Reshaping a nanobody against a bacterial VOC family protein

The surface this nanobody covers is made of a few beta strands and the loops beside them, where aromatic side chains lie among acidic and small polar ones. It belongs to a VOC family protein from an Anaerolineae bacterium, and the sequence used may be just one domain. All structures and outcomes here are computed, and none is measured.

Target: MALNMRIHRTNTILYCRNWSDTVAFYQHYFDFTVTYETDWFVEFRLSHDTYLSIANASHTTIESVEGQGITLSWQVADVHEARTQLQQEGLEVSKLQKKWGALLFYLHDPEGHRIELWQPLSA

Starting nanobody: QVQLVESGGGLVQTGDSLRLSCAASGRTDSINIMGWFRQAPGKERELVAAIIPYIGPEYYADFAKGRFTISRDNAKNMLYLRMSSLKPEDTAVYYCAALVKKKAKLSASDFDYWGQGTQVTVSS

Predicted structure:
């Protein structure tokens, strides 16, 4: 092998102008475990090896792009249950759609990042 | 049981650049956050910049963002603050600080270890 590069852990860092609201959004609606917390940076665990972090762009050198060009595509066990629960909690969610062999819907976080929650179509 | 020693302060003119250094020794593997604070005469100690060695981006206070750069050399256990476009308002004693807690606010009361400070004076 010419190069043995394996990705063991991922962390997606979102640089947010609306930092407080965006942190609260992920804490409240997704109930992710907080693994690191400061006044300007919060890290959440999505799964065993995947993390999502929210950084306050006003205190970093990287500017927010207000969610442009990004979709956070996350597979869940039950898209119907997820959509119903989020809608009941007052969150604006799209209608269910069938695309790419999956059932999915969309929502946005307070910074404007699009989130896609999906599951495979099973027969 | 972390010791921090700052160096690189001095007298400079408005618009100059200066690099501060902080040598860390002792149980440096226990450090989770390192940062620079400053204290101007008659004012409280304020955070300038901080670095989280393994996880996130550097933090900058509003007055430092765009002018100051924090960095770390883990192999040498060194923390740096490169200050550019210095103003008389940046005149202060600058302190290196280390925080060993994993979950803490970035306030002076949460930092566990401190250097003796190095004076930076910016003349007009």
């Amino acid at each position: 092998m010419a190069l043995n590069m394996r990705i063991h852990r991922t962390n997606t860092i979102l640089y947010c102008r609306n930092w407080s609201d965006t942190v609260a959004f992920y804490q409240h609606y997704f109930d992710f475990t907080v693994t690191y917390e400061t006044d300007w940076f919060v890290e959440f665990r999505l799964s065993h090896d995947t993390y999502l972090s929210i950084a306050n762009a006003s205190h970093t050198t990287i500017e927010s792009v207000e969610g442009q060009g990004i979709t956070l595509s996350w597979q869940v066990a039950d898209v119907h249950e997820a959509r119903t629960q989020l809608q009941q909690e007052g969150l604006e969610v799209s209608k269910l759609q069938k695309k790419w062999g999956a059932l999915l819907f969309y929502l946005h976080d307070p910074e404007g990042h699009r989130i896609e929650l999906w599951q495979p179509l099973s027969a | 049981q972390v010791q921090l020693v700052e160096s690189g302060g001095g007298l400079v003119q408005t618009g100059d650049s200066l690099r501060l250094s902080c040598a860390a020794s002792g149980r440096t593997d226990s450090i989770n956050i390192m940062g620079w604070f400053r204290q101007a005469p008659g004012k409280e100690r304020e955070l300038v910049a901080a670095i989280i060695p393994y996880i996130g981006p550097e933090y900058y206070a509003d007055f430092a963002k765009g002018r100051f750069t924090i960095s770390r050399d883990n192999a040498k256990n060194m923390l740096y603050l490169r200050m550019s476009s210095l103003k008389p308002e940046d005149t202060a004693v600058y302190y290196c600080a280390a925080l060993v807690k994993k979950k803490a606010k970035l306030s002076a009361s949460d930092f566990d270890y401190w250097g003796q400070g190095t004076q930076v004076t910016v003349s007009s």

Numbering runs sequentially along each chain, not by an antibody scheme. At the start, the binder's CDR2 loop rests on target Tyr15, Tyr36, Trp40 and Phe41, while CDR3 reaches Tyr36, Asp39 and Trp40. Framework residues Tyr60 and Lys65 hydrogen-bond to the target loop spanning Ala57 to Thr60. Each round makes swaps in the baseline, the best design so far.

The first round combines I52L and I55V in CDR2 with A104L in CDR3, and is predicted to be neutral. Leu52 meets the same target rings as isoleucine did: Tyr36, Trp40 and Phe41. The shorter Val55 lets go of target Tyr36, and position 104 still only grazes the surface. These hydrophobic exchanges are not carried forward.

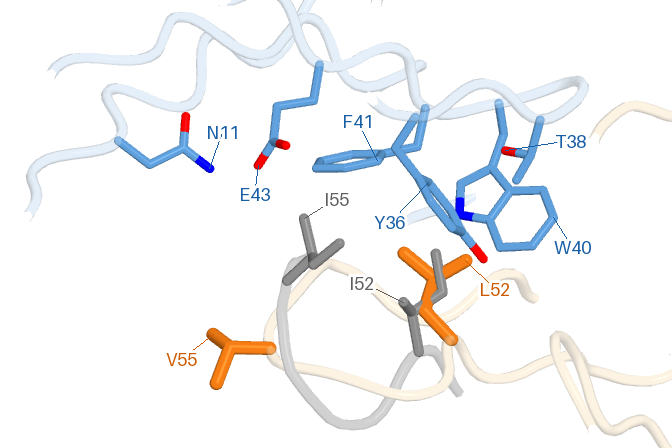
I52L and I55V near target Tyr36, Trp40 and Phe41, with old side chains in gray, new ones in orange and target residues in blue. Dashes in these pictures mark polar contacts in a single prediction; the text follows the consensus of the predictions, so the two can differ.

Round 2 makes S107T in CDR3 and scores level with the baseline. Neither side chain keeps a steady hold on the target, so the added methyl group seems to have little to act on. Serine stays.

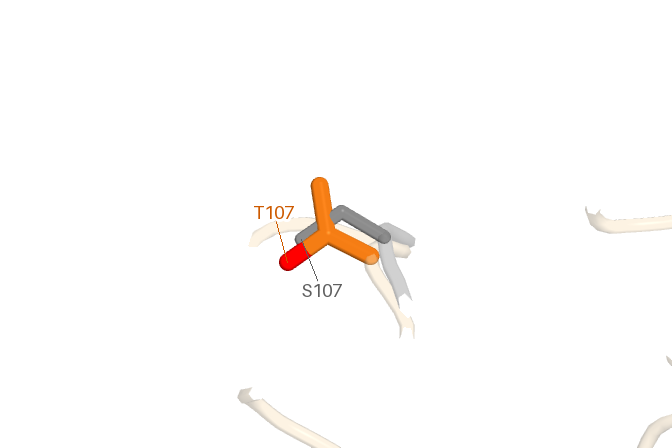
S107T, with no target residue near enough to draw.

In round 3, P57L in CDR2 and L106H in CDR3 together score far above the baseline. Leu57 keeps proline's contacts with target Tyr15 and Phe41 and trades Thr60 for Ala55. Where Leu106 leaned on target Trp40, His106 lies against Tyr36 and hydrogen-bonds to the backbone of Glu37 through both its main chain and its ring. Next door, binder Ser107 gains a hydrogen bond to target Asp39, and Lys105 reaches Glu37. Pairing with exposed backbone plausibly anchors CDR3, though the two swaps share the credit. Both enter the baseline.

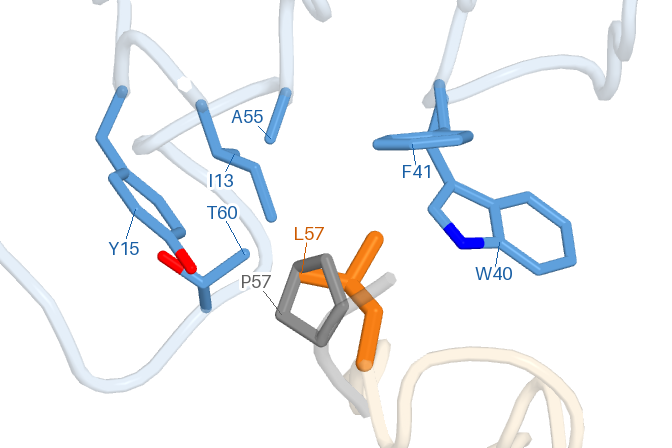
P57L among target Tyr15, Phe41, Ala55 and Thr60.

Round 4 tries L57P with two CDR3 swaps, V100T and H106F, and comes out far behind in the prediction. Pro57 retains leucine's partners, and position 100 has no lasting contact either way. Phe106 keeps the main-chain bond to target Glu37 but lacks a ring nitrogen to make the second one. Binder Lys105 also loses its salt bridge to target Asp39, and Ser107 its hydrogen bond. The visible losses cluster in CDR3, and the set is dropped.

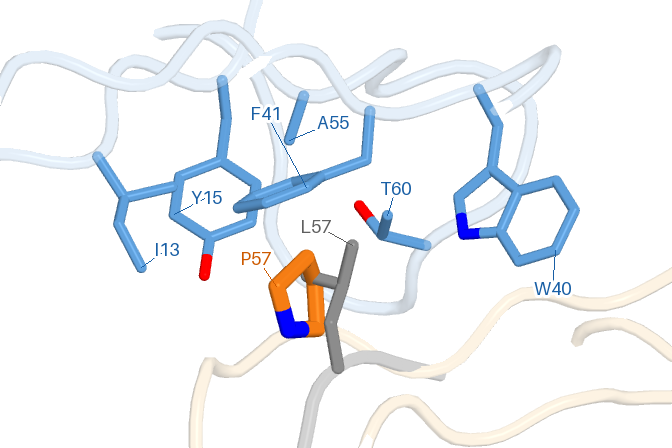
L57P beside target Tyr15, Phe41, Ala55 and Thr60.

With A50V and Y59L, both in CDR2, the round 5 design is predicted to bind more weakly. Binder Ala50 sits against target Trp40 in the baseline, a contact the bulkier valine fails to hold. Leu59 still touches target Trp40 and His59, but without tyrosine's flat ring or hydroxyl. CDR3 gains some contacts while others vanish, and neither swap is kept.

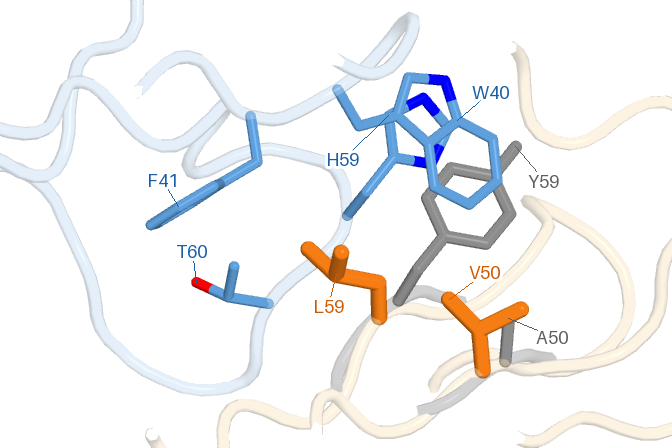
Y59L and A50V near target Trp40, Phe41 and His59.

The three CDR2 swaps of round 6, A50N, Y54K and Y59I, are predicted to be strongly deleterious. No reliable complex emerges, so only the old contacts can be read. Binder Ala50 and Tyr59 both touch target Trp40, and Tyr54 hydrogen-bonds to target Arg9 and Glu43. Removing two aromatic rings and adding a polar group beside the tryptophan may disturb too much at once. The baseline stands.

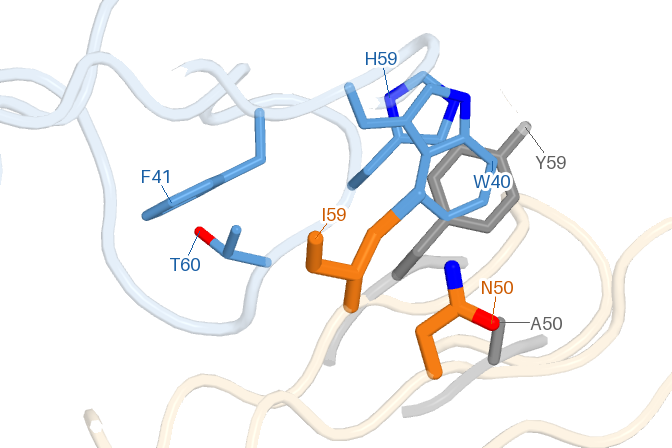
Y59I and A50N with target Trp40, Phe41 and His59.

Round 7 brings I55P, L57P and A108V, and comes out ahead in the prediction. Pro55 gives up isoleucine's contact with target Phe41. Pro57 keeps leucine's partners and adds target Thr60 and a backbone hydrogen bond to Trp40. In CDR3, Ala108 only brushed target Asp39, whereas Val108 bonds to it through the backbone and lays its side chain on Trp40. Fuller coverage of that ring and a stiffer CDR2 could both contribute. All three are adopted, which also suggests that Pro57 was not the main trouble in round 4.

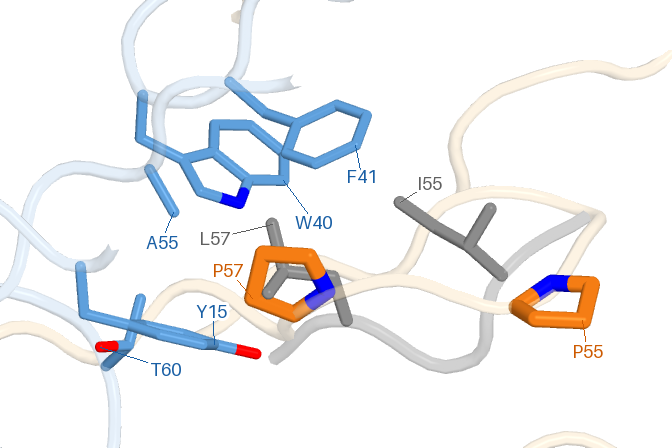
L57P and I55P near target Tyr15, Trp40, Phe41 and Thr60.

Round 8 tests H106F alone, and it scores far below the baseline. The main-chain bond to target Glu37 survives, but the ring leaves Tyr36 for Thr38 and Trp40. Binder Ile33 loses its contacts with those same two residues, and Lys105 no longer rests against target Asp39. Histidine's smaller, polar ring appears to suit this spot beside the target backbone in a way a purely hydrophobic ring does not. His106 is retained.

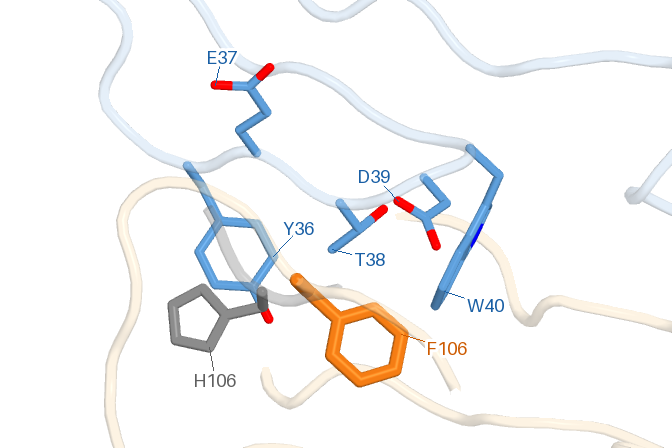
H106F along target Tyr36, Glu37, Thr38, Asp39 and Trp40.

N32S in CDR1 and Y59F make up round 9, and the pair is predicted to be harmful. Ser32 preserves asparagine's hydrogen bond to target Tyr36 but not its close packing. Phe59 lacks only tyrosine's hydroxyl and keeps the same partners, target Trp40 and His59, while binder Ser107 loses its bond to Asp39. Either trimmed side chain could be responsible, and both swaps are discarded.

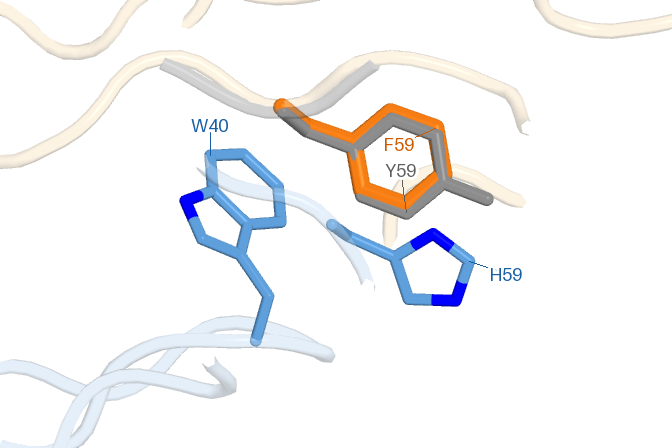
Y59F next to target Trp40 and His59.

For round 10 the swap is E58D in CDR2, which is predicted to be harmless but no help. Both acids merely skim target Trp40, His59 and Thr60, so shortening the side chain while keeping its charge changes little. Glutamate remains.

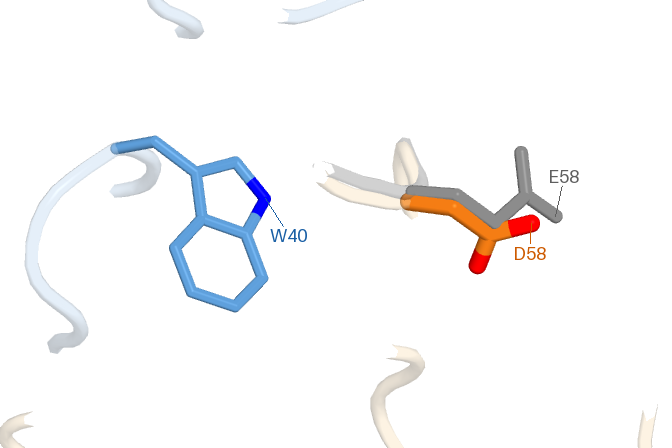
E58D near target Trp40.

Round 11 pairs Y59V with K105Q and falls far behind in the prediction. The model cannot place this binder with confidence. In the baseline, Lys105 lies against target Glu37 and Asp39 and forms a salt bridge with the latter, which uncharged glutamine cannot do. Valine also offers target Trp40 much less surface than tyrosine. The two effects cannot be separated, and the pair is set aside.

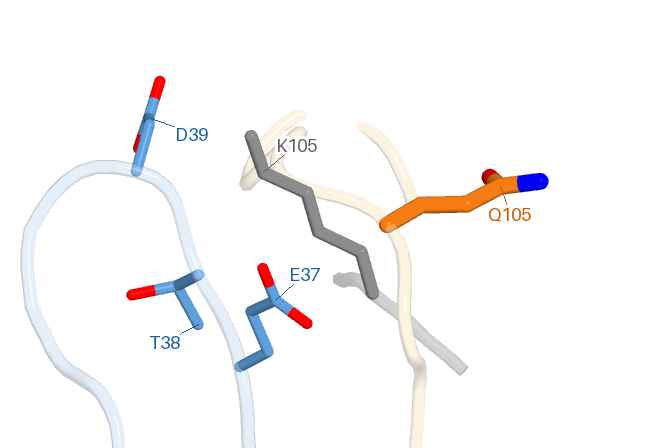
K105Q beside target Glu37, Thr38 and Asp39.

A50R, I52L and Y54L, in round 12, score far below the baseline. Again there is no dependable pose. Leu52 was tolerated in the first round, so suspicion falls more on the others. Arginine puts a long, charged chain where a methyl group met target Trp40, and Leu54 removes a ring that rested on target Tyr36. None is kept.

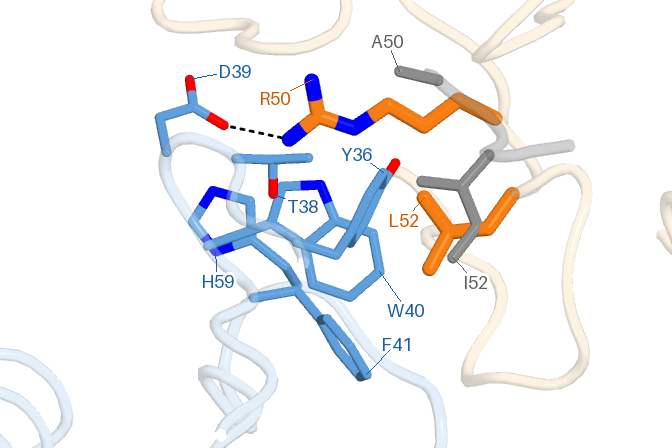
I52L and A50R near target Tyr36, Trp40 and Phe41.

Round 13 introduces I33F in CDR1 and A104G, a combination predicted to be very harmful. Binder Ile33 nestles against target Thr38 and Trp40, but the larger phenylalanine makes only glancing contact with Tyr36 and Trp40. Position 104 stays at the fringe of target Glu37, although glycine may loosen CDR3. The baseline is unchanged.

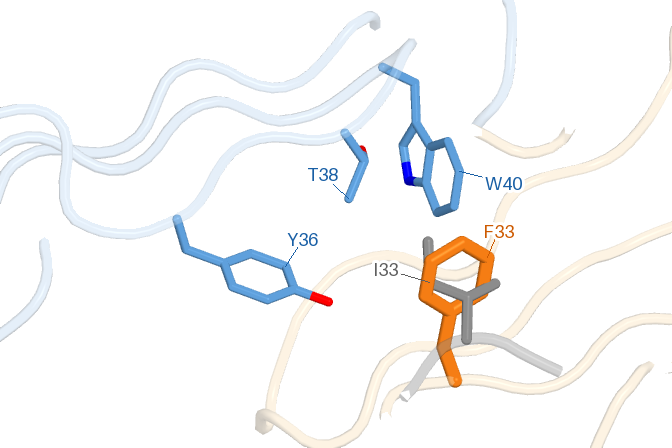
I33F with target Tyr36, Thr38 and Trp40.

The round 14 design, carrying Y59N and K105T, is predicted to bind far more weakly. Its placement on the target is uncertain. As in round 11, it gives up both the ring against target Trp40 and His59 and the positive charge facing Asp39. Small polar replacements apparently cannot cover the combined loss, and they are dropped.

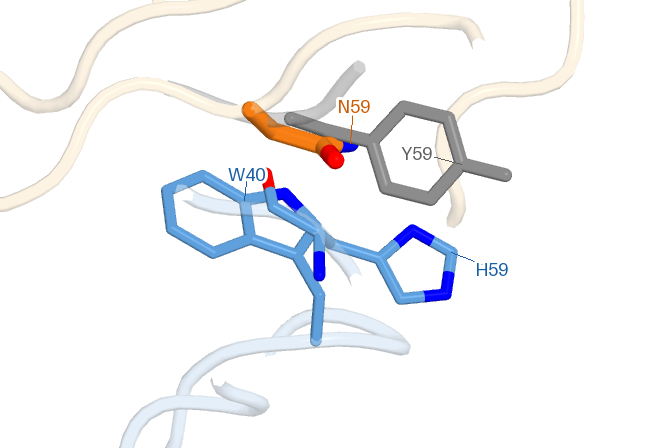
Y59N beside target Trp40 and His59.

In round 15, I33R, P57I and Y59M are together predicted to be highly deleterious. No trustworthy pose shows the new contacts. All three original binder residues engage target Trp40, two by packing and Pro57 by a backbone hydrogen bond. Adding a charge and changing two shapes around one ring may be more than the site tolerates, so the baseline holds.

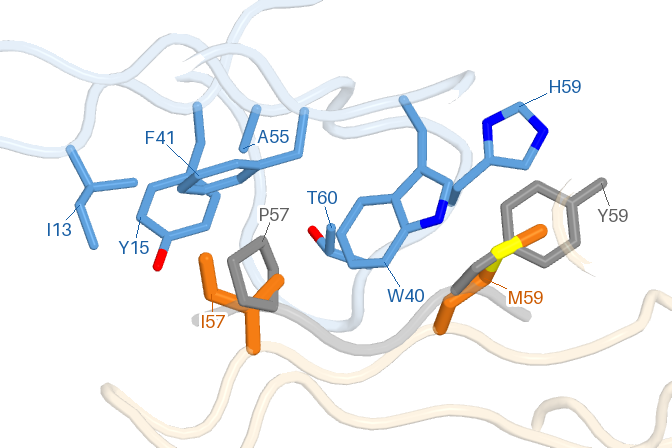
P57I and Y59M near target Tyr15, Trp40, Phe41 and His59.

Round 16 makes the single CDR2 swap P53F, which is predicted to be beneficial. Proline scarcely reached target Tyr36, and phenylalanine has no steady partner, so direct contact does not explain the gain. However, neighboring binder Tyr54 now packs against target Glu43 and hydrogen-bonds to it, while Ile33 and Ile52 shed some contacts. Releasing proline's backbone constraint may let the loop settle differently. Phe53 joins the baseline.

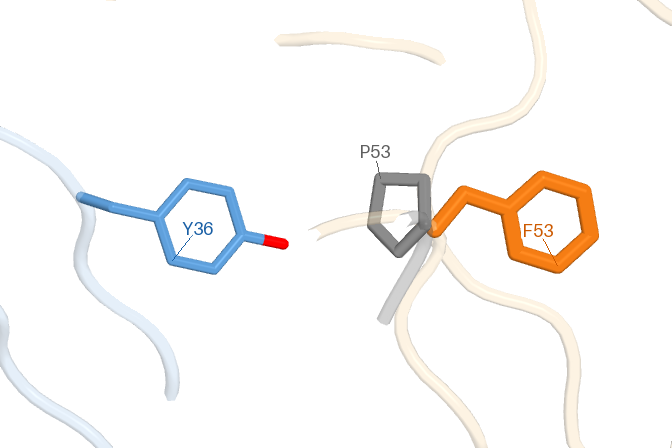
P53F near target Tyr36.

Round 17 combines Y59M with H106F and scores far below the baseline. Met59 still reaches target Trp40 and His59. Phe106, though, loses the contact with target Tyr36 and both hydrogen bonds to Glu37, leaving only a slight touch on Asp39. This agrees with round 8, although methionine may add to the cost. Neither swap is taken up.

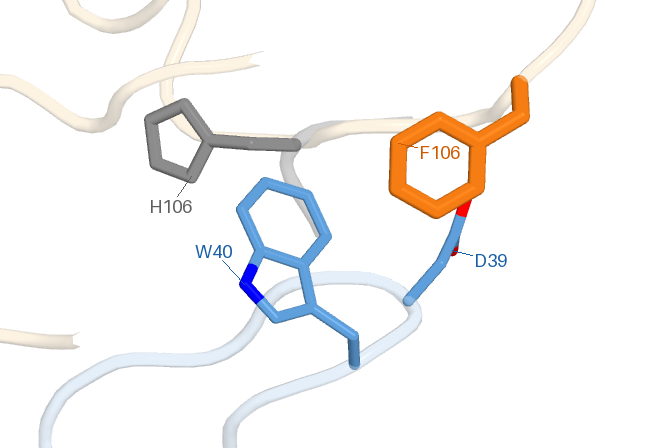
H106F near target Asp39 and Trp40, with the old binder overlaid on the new pose.

The best design overall is the one from round 16. It differs from the start by P53F, I55P, L106H and A108V, scores far above it, and has a confidently predicted interface.

Final nanobody: QVQLVESGGGLVQTGDSLRLSCAASGRTDSINIMGWFRQAPGKERELVAAIIFYPGPEYYADFAKGRFTISRDNAKNMLYLRMSSLKPEDTAVYYCAALVKKKAKHSVSDFDYWGQGTQVTVSS

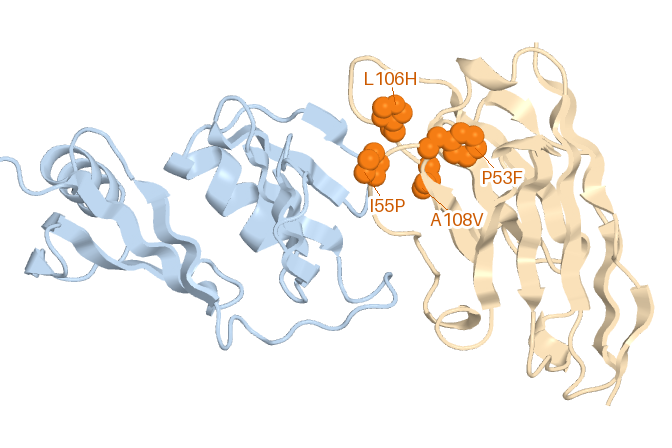
The final complex, with the target in pale blue, the binder in pale orange and side chains that differ from the start as orange spheres.

The predictions favor a binder that surrounds target Trp40 with well-fitted, mostly nonpolar side chains: small Ala50, branched Ile52 and Val108, and aromatic Tyr59. Binder Pro57 covers target Tyr15 and Phe41, while Asn32 and Tyr54 meet target Tyr36, with Tyr54 also bonding to Glu43. Framework Tyr60 and Lys65 hold the target loop around His59 through hydrogen bonds.

Along target Glu37 to Asp39, the predictions favor polar partners. Binder His106 pairs with the Glu37 backbone, and Asp39 takes a salt bridge from Lys105 and hydrogen bonds from Ser107 and the Val108 backbone. A residue with no steady contact, such as binder Phe53, can still matter, perhaps by shaping a loop.

The clearest thing to avoid is phenylalanine at binder position 106, which is costly even alone. Designs that enlarge Ala50 or Ile33, replace Tyr59 or remove the charge of Lys105 also come out behind in the prediction, but those swaps always have company, so their individual costs remain uncertain.